The target is a bacterial ArsR family transcriptional regulator: MLEVLFGSKNAERVLQYLLSKESGYIREIAQFYEVSPSVIKKQLDKFELANIIVGKNLANIRMYELNKRYAFYEELVALLKKARSTYSDEERMKLIRKKRTRPRANNKPLIMRNKNEK

The starting binder is a nanobody: EVQLVESGGGLVQAGGSLRLFCAASGFTVGSYIVAWLRQAPGKRREWVADIDSSGLIFYADSVKDRFTISRDNAKNTVSLQMNSLKPEDTAIYFCAREGDHDDDGGASREGGMAYWGQGTQVTVSS

Backbone model:
Amino acid sequence: MLEVLFGSKNAERVLQYLLSKESGYIREIAQFYEVSPSVIKKQLDKFELANIIVGKNLANIRMYELNKRYAFYEELVALLKKARSTYSDEERMKLIRKKRTRPRANNKPLIMRNKNEK
Amino acid sequence: EVQLVESGGGLVQAGGSLRLFCAASGFTVGSYIVAWLRQAPGKRREWVADIDSSGLIFYADSVKDRFTISRDNAKNTVSLQMNSLKPEDTAIYFCAREGDHDDDGGASREGGMAYWGQGTQVTVSS
Repeated sequence: MLEVLFGSKNAERVLQYLLSKESGYIREIAQFYEVSPSVIKKQLDKFELANIIVGKNLANIRMYELNKRYAFYEELVALLKKARSTYSDEERMKLIRKKRTRPRANNKPLIMRNKNEK
Repeated sequence: EVQLVESGGGLVQAGGSLRLFCAASGFTVGSYIVAWLRQAPGKRREWVADIDSSGLIFYADSVKDRFTISRDNAKNTVSLQMNSLKPEDTAIYFCAREGDHDDDGGASREGGMAYWGQGTQVTVSS
């Protein structure tokens, strides 16, 4: 719905996830949408640079959430909620459903650097 | 114009190793996210590993510590070293590149990739 405004489908996805789930890290967001973590990281980096989201390091992961001090936070939330209301019932329920207590077994660090690149 | 060609697939015994190669043309591998995905018979295509322009790498849990993605900018290739192979790794392996920002690359279930190779078969016998 908003991908043209945000520049990509994955840009809308990361914001919808953080709105609906309240917080998230790269790998769990990528698993939710079944996409590569690198394309999710790219969007998170863009929004963090612009202070639309904030990140905090928690143990071995970086956890993100919408920045409530972002100047247009309330307008952004209203826009995202309106867009979400147009999704299919299945898509909307996947987003708004409370996280199960369980992902700690899958809560591994996702951000690594590889020295082999040249 | 953008092309990706996979090679290096084959038949290998469980516990063995293979190295896959992805030869790119029409773009520089170091300037884009390049990923490996795979599709086992009767299953959806799943993401395996990727490398971004800064050299950051991610692996799926199912392959972490057994597979190594690397990039050779001089040869314009990305490779996947696969060690300790299991029958569950049997699949067609695809190399893929992210889309340009004006094109999201289509279906969400395919890892957010716009350009695809034709795939190379890996078969791991028990």

The site centres on target residues Glu34 to Lys42, where a loop runs into a helix, with target Ile26 and Arg27 nearby. The nanobody meets it with its CDR loops and part of its framework. Numbering runs sequentially along each chain, without an antibody scheme. All structures and binding outcomes here come from a model, and none has been measured. Each step alters the working design, meaning the best binder so far.

Could you say whether p.Asp50Ser/p.Gly111Trp is favourable for binding?

Yes, it is predicted to be favourable, and both changes enter the working design. In CDR2, Ser50 keeps the hydrogen bonds to target Ser36 and Ser38 but loses the aspartate's packing and its bond to the latter's backbone. In CDR3, Trp111 retains glycine's backbone hydrogen bond with target Ser36 and adds a broad ring against target Glu34 and Val35. That added surface may explain the gain, though the changes are not tested separately.

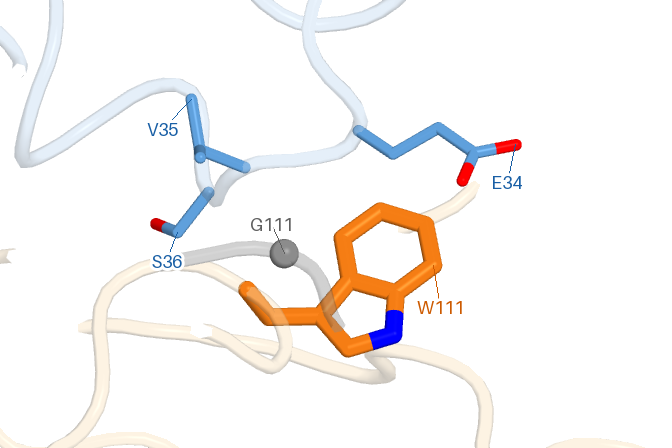
The p.Gly111Trp change beside target Glu34, Val35 and Ser36, with the old residue gray, the new orange and the target blue. The close-ups each come from a single predicted structure, whose polar contacts are dashed; the discussion ignores those that don't recur across predictions.

Claim: p.Leu56Asn makes a better binder than the working design. Agree or disagree?

Agree, it is predicted to bind better, and it is kept. Both side chains at this CDR2 position rest against target Lys41, although the pose shifts. A polar amide may suit the surroundings of a charged lysine better than leucine does.

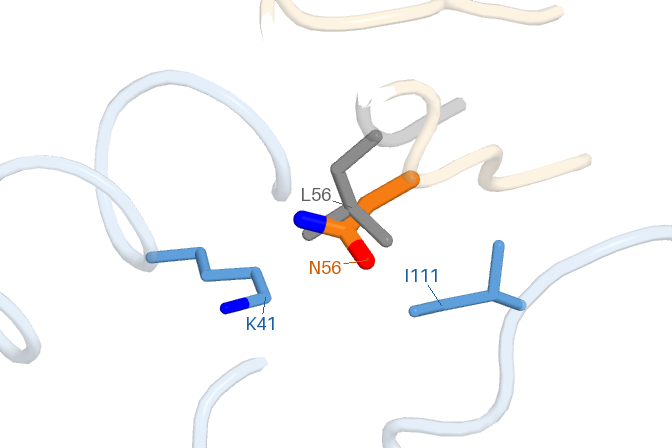
The p.Leu56Asn change with target Lys41 and Ile111.

How does p.Ile51Gln/p.Asp52Trp affect affinity?

Predicted affinity falls sharply, so the pair is dropped. In the working design, these CDR2 residues only graze the target, Ile51 at Ser38 and Asp52 at Lys41. The variant cannot be placed reliably, so crowding by tryptophan or loss of support within the nanobody is only a guess.

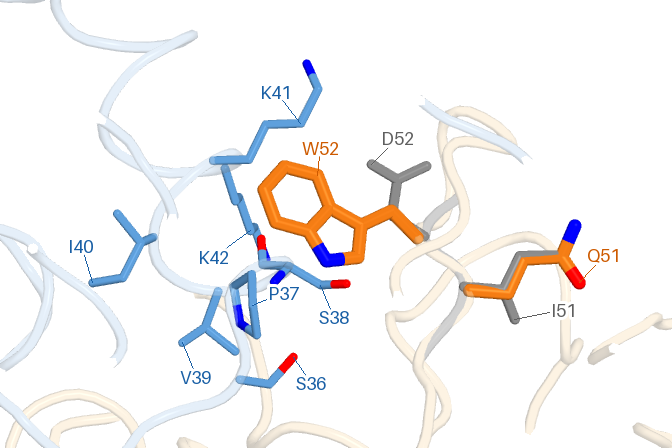
The p.Ile51Gln/p.Asp52Trp variant laid onto the earlier pose, beside target Ser36 through Lys42.

Is p.Asp52Pro/p.Tyr59Phe likely to hurt the interaction?

Yes, it is expected to hurt badly, and it is set aside. Beforehand, CDR2 Asp52 brushes target Lys41, and the backbone of Tyr59 hydrogen-bonds to target Arg27. Phenylalanine could keep a backbone bond, whereas proline might distort the loop, but there is no dependable pose in which to check this.

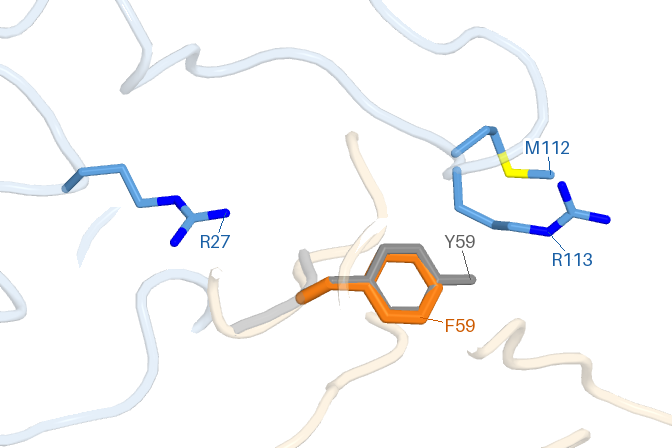
The p.Tyr59Phe change laid onto the earlier pose, with target Arg27, Met112 and Arg113.

Is the p.Tyr59Glu/p.Trp111Tyr variant going to bind worse?

Yes, far worse in the model, and the working design stands. Glu59 keeps the backbone bond to target Arg27, and Tyr111 meets target Glu34, Val35 and Ser36 as tryptophan does. The shifted pose even brings binder Phe58 against target Met112. These contacts do not explain the loss.

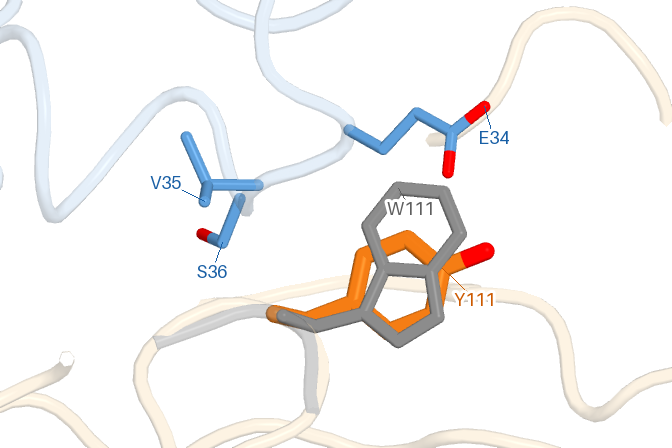
The p.Trp111Tyr change with target Glu34, Val35 and Ser36.

What's the binding outcome of p.Ile57Leu/p.Asp104Gly?

A large predicted reduction, so neither is kept. CDR2 position 57 has no lasting target contact in either form, while glycine removes the contact of CDR3 Asp104 with target Lys9. As the pose moves, binder Glu98 gains packing against target Lys42, but Ser50 loses its bond to target Ser36, Asn56 leaves target Lys41, and Phe58 leaves target Ile26. The damage seems to spread across CDR2.

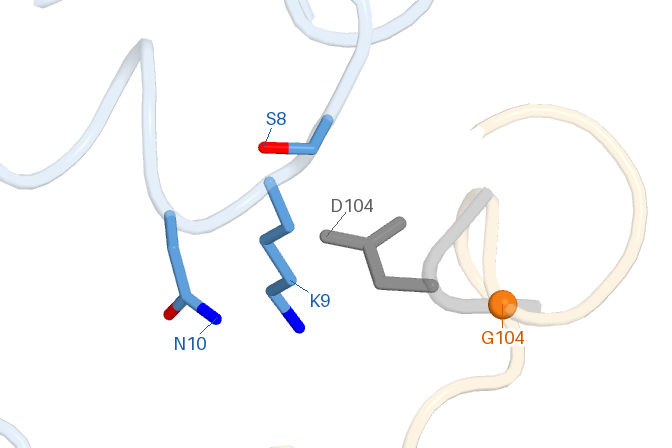
The p.Asp104Gly change with target Ser8, Lys9 and Asn10.

Would you call p.Ile33Thr/p.Asp104Gly favourable?

No, it is predicted to be highly unfavourable and is discarded. Ile33 in CDR1 normally nestles against target Ser38, Val39 and Lys42, and threonine offers less nonpolar surface for that job. The Asp104 side chain beside target Lys9 is also gone. Either loss could matter, and the variant's placement is uncertain.

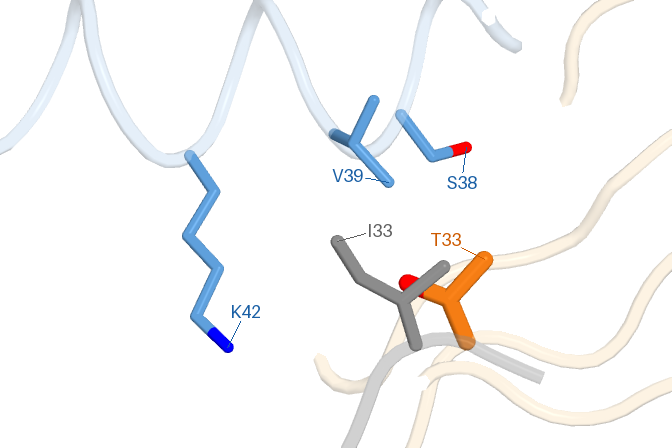
The p.Ile33Thr change with target Ser38, Val39 and Lys42.

Claim: p.Ser50Asp/p.Met113Phe improves on the working design. Agree or disagree?

Disagree; predicted binding is about equal, so Ser50 and Met113 stay. Asp50 keeps the hydrogen bonds to target Ser36 and Ser38 and fits more closely against the latter. In CDR3, Phe113 rests on target Ser36, where methionine only skims target Ser36 and Val39. Closer contact brings no clear net benefit here.

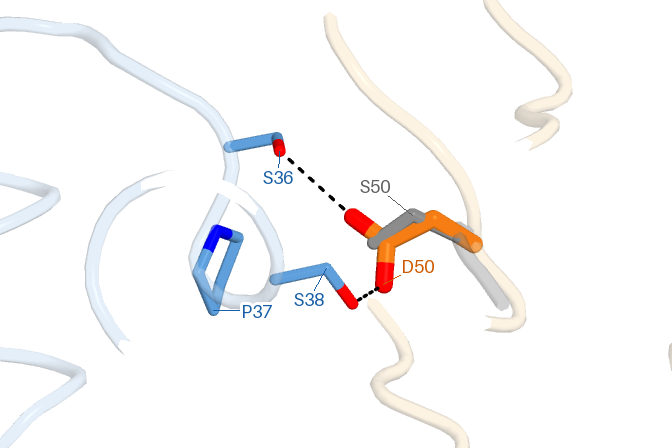
The p.Ser50Asp change with target Ser36, Pro37 and Ser38.

What effect does p.Glu98Asp have on affinity?

There is no discernible effect on computed affinity, and Glu98 stays. The shorter acid at this CDR3 position still forms a salt bridge with target Lys42 as the pose adjusts. This suggests some freedom in length when the charge is preserved.

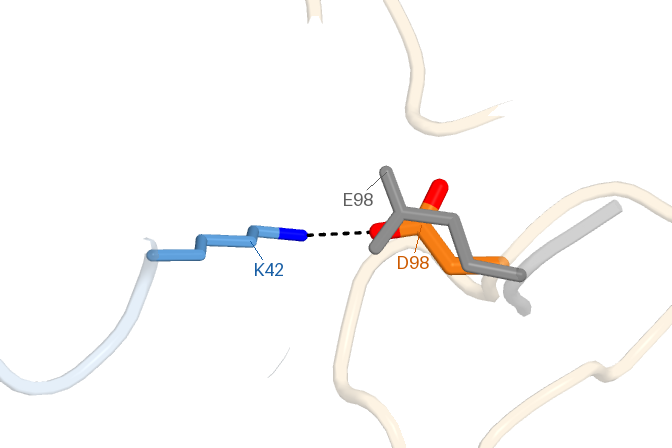
The p.Glu98Asp change with target Lys42.

Could you tell me whether p.Asn56Val/p.Glu98Gln is likely to hurt?

Yes, it is predicted to weaken binding, and it is not adopted. Val56 still lies against target Lys41, but neutral Gln98 trades the salt bridge with target Lys42 for a faint touch. A new bridge from binder Asp52 to target Lys41 apparently does not compensate. Lost charge at 98 and lost polarity at 56 are both plausible causes.

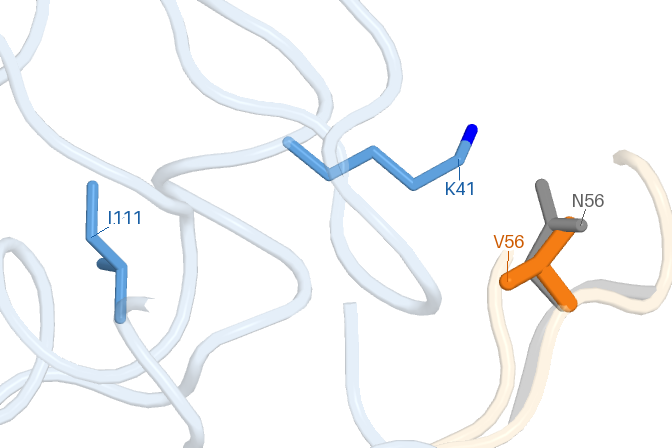
The p.Asn56Val change with target Lys41 and Ile111.

Will p.Ser50Thr/p.Ile51Thr bind the target worse?

Yes, much worse by prediction, so it is dropped. Ser50 hydrogen-bonds to target Ser36 and Ser38, and Ile51 just reaches the latter. Threonine keeps a hydroxyl at 50 but adds a branch, while at 51 it reduces hydrophobic bulk. With no trustworthy pose, the cause stays open.

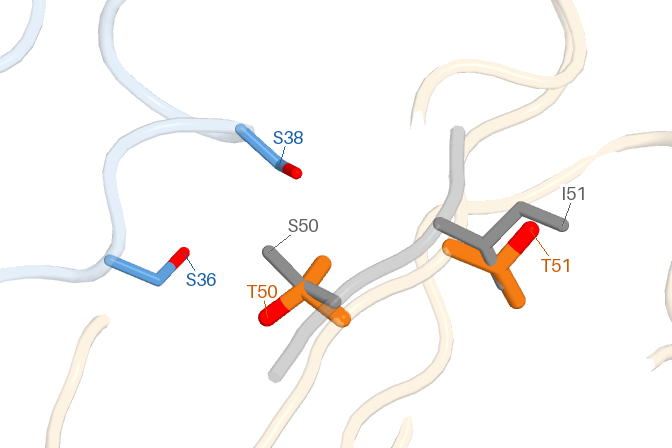
The p.Ser50Thr/p.Ile51Thr changes with target Ser36 and Ser38.

What happens to binding with p.Asp104Lys/p.Gly112Glu?

The model predicts a steep reduction, and neither change survives. This step reverses the charge beside target Lys9 and puts an acid where CDR3 Gly112 lightly meets target Val35 and Val39. Repulsion and crowding are reasonable suspects, but the model finds no convincing arrangement to inspect.

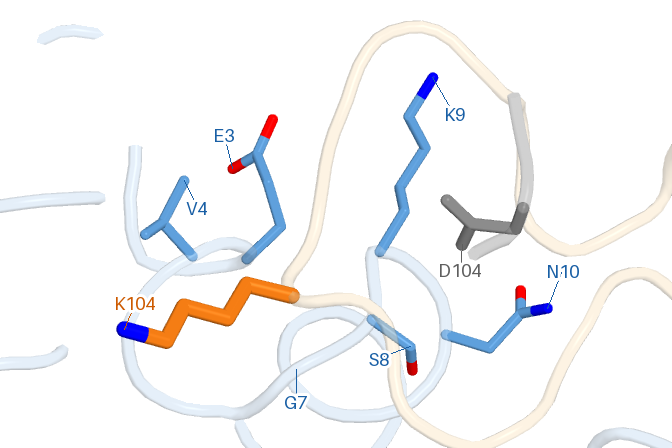
The p.Asp104Lys change laid onto the earlier pose, near target Glu3, Val4 and Gly7 through Asn10.

May I ask whether p.Ile51Gln/p.Trp111Met is favourable?

No, it is strongly unfavourable in the prediction and is left behind. Gln51 grazes target Ser38 much as isoleucine does. Met111 only brushes target Glu34, Val35 and Val39 and loses the backbone bond to target Ser36, while binder Trp47 gains contact with target Val35. A flexible chain may replace the flat ring poorly, though Gln51 could also contribute.

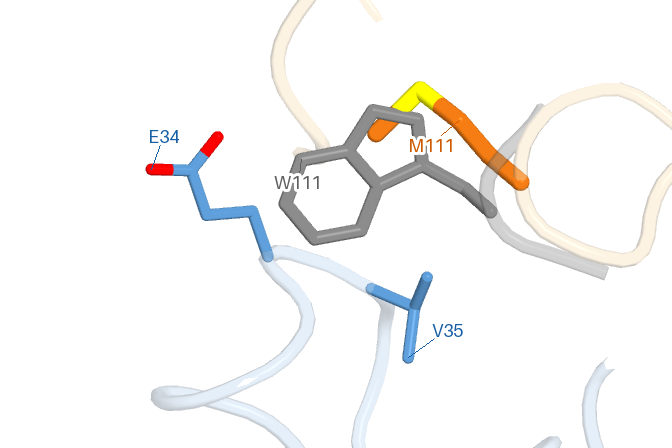
The p.Trp111Met change with target Glu34 and Val35, the old binder laid onto the new pose.

Claim: p.Ile57Gln/p.Asp102Thr binds better than the working design. Agree or disagree?

Disagree; it is predicted to bind far worse and is rejected. Position 57 still makes no steady contact, and CDR3 position 102 loses its hold on target Ser8. Binder Ser50 also loses its bond to target Ser36, and Asn56 and Phe58 part from target Lys41 and Ile26, respectively. The same losses accompany Leu57, hinting that Ile57 helps position CDR2.

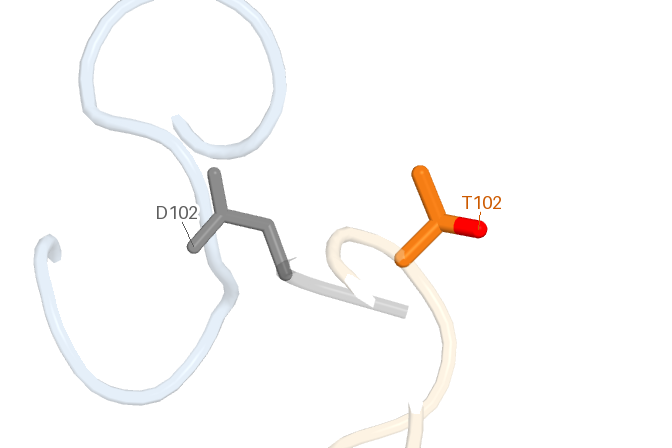
The p.Asp102Thr change, the old binder laid onto the new pose, with no target residue near enough to draw.

How does affinity respond to p.Asp103Tyr/p.Trp111Val?

Modelled affinity decreases greatly, and the working design is unchanged. Tyr103 in CDR3 just reaches target Gly7, where aspartate has no stable partner. Val111 loses the backbone bond to target Ser36 and only skims target Glu34, Val35 and Val39. In the shifted pose, binder Asp102 gains salt bridges to target Lys42 and Lys46 and a hydrogen bond to target Gln43, apparently too little to compensate.

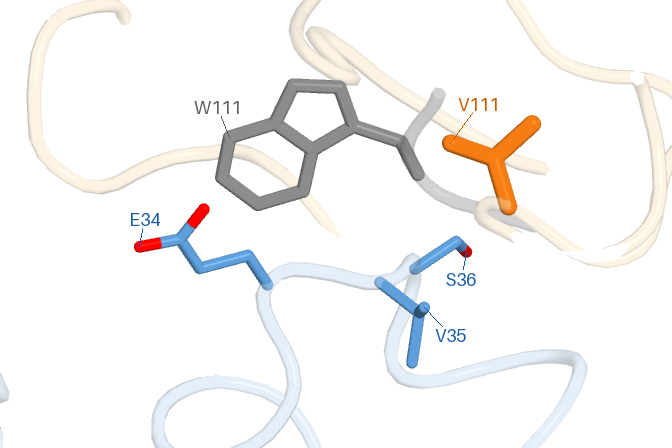
The p.Trp111Val change with target Glu34, Val35 and Ser36.

Should we expect p.Ile33Met/p.Gly112Lys to harm the interaction?

Yes, the predicted harm is severe, and the pair is not kept. Methionine replaces the branched side chain fitted against target Ser38, Val39 and Lys42, while lysine adds bulk and charge near target Val35 and Val39. No reliable pose emerges. Variants with either charge at 112 fare badly, so space may be limited there, but each carries a second change.

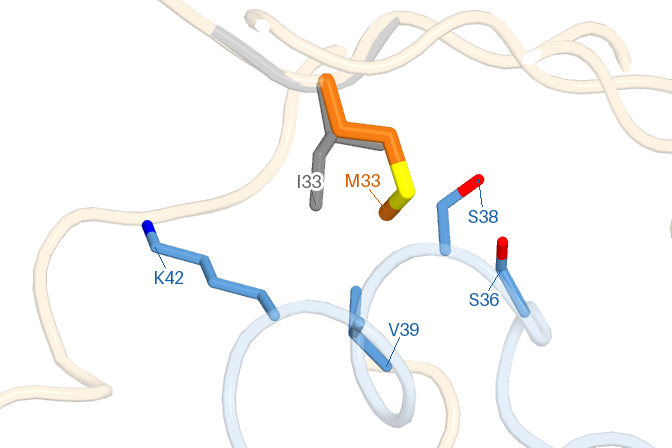
The p.Ile33Met change laid onto the earlier pose, with target Ser36, Ser38, Val39 and Lys42.

Is p.Val34Met/p.Ser50Asp going to bind worse?

No, it is predicted to bind better, and it becomes the working design. Asp50 keeps the hydrogen bonds to target Ser36 and Ser38, adding packing against the latter and a bond to its backbone. Binder position 34 in CDR1 has no steady target contact before or after. Since Asp50 gives no net gain alongside Phe113, Met34 may help indirectly, but no step tests it alone.

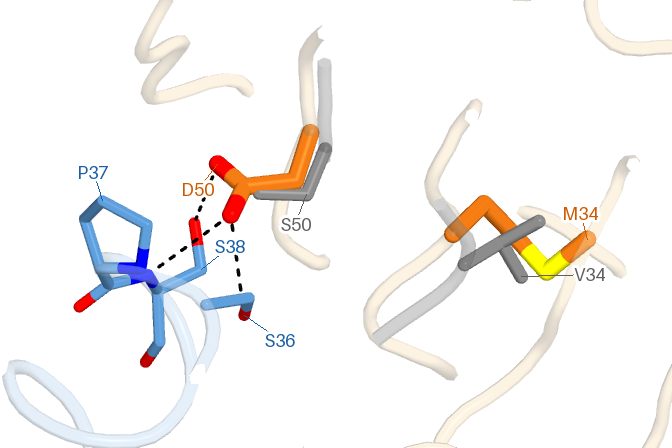
The p.Val34Met/p.Ser50Asp changes with target Ser36, Pro37 and Ser38.

What's the outcome for binding of p.Asp104His/p.Trp111Thr?

A large computed reduction, so both are dropped. His104 rests against target Val4, replacing aspartate's light touch on target Lys9. Thr111 loses the backbone bond to target Ser36 and merely grazes target Asn10, Val35 and Val39. Binder Arg109 gains a salt bridge to target Glu3, and binder Glu110 gains a bridge and a backbone bond to target Arg13. Again, new polar contacts do not appear to make up for the lost ring.

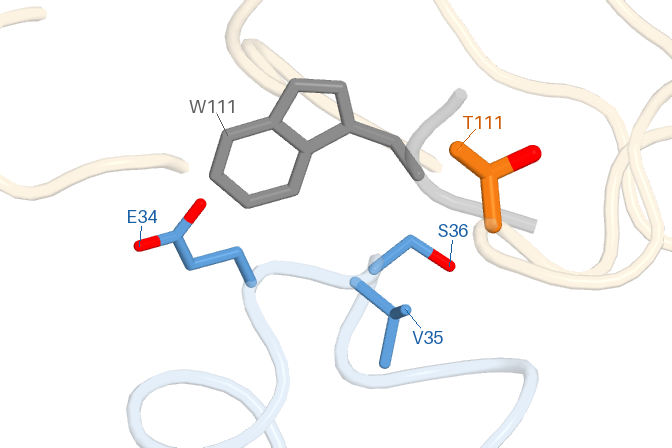
The p.Trp111Thr change with target Glu34, Val35 and Ser36.

Which design comes out best overall?

It carries p.Val34Met/p.Leu56Asn/p.Gly111Trp relative to the start, has a confidently modelled interface, and is predicted to bind far better: EVQLVESGGGLVQAGGSLRLFCAASGFTVGSYIMAWLRQAPGKRREWVADIDSSGNIFYADSVKDRFTISRDNAKNTVSLQMNSLKPEDTAIYFCAREGDHDDDGGASREWGMAYWGQGTQVTVSS

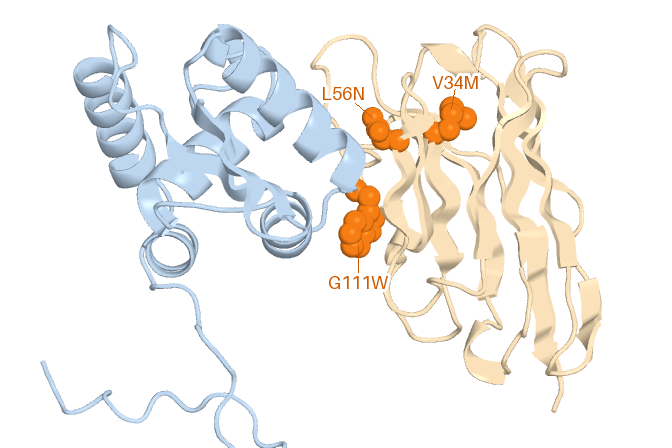
The whole final complex, with the target pale blue, the binder pale orange and side chains that differ from the start as orange spheres.

What does this target want from a binder?

The predictions favour close packing around target Glu34 to Lys42. Binder Trp111 covers target Glu34 and Val35 while its backbone bonds to target Ser36. Branched, hydrophobic Ile33 fits against target Ser38, Val39 and Lys42, and aromatic Trp47 and Phe58, neither of them varied, meet target Arg27 and Pro37.

They also favour matched polar partners: aspartate or serine at 50 for target Ser36 and Ser38, asparagine over leucine at 56 for target Lys41, and an acid at 98 for target Lys42. The best design pairs Asp50 with Met34. It retains the framework salt bridges from Arg44 to target Glu34 and from Asp61 to target Arg27, which also bonds to the binder's Tyr59 backbone.

The predictions argue against smaller residues in place of Trp111, charged residues at binder position 112, and replacing Ile33, Ile51, Asp52, Ile57, Tyr59 or Asp104. Those warnings all come from paired changes, so individual blame is uncertain, but they suggest that a residue with little target contact is not necessarily free to change.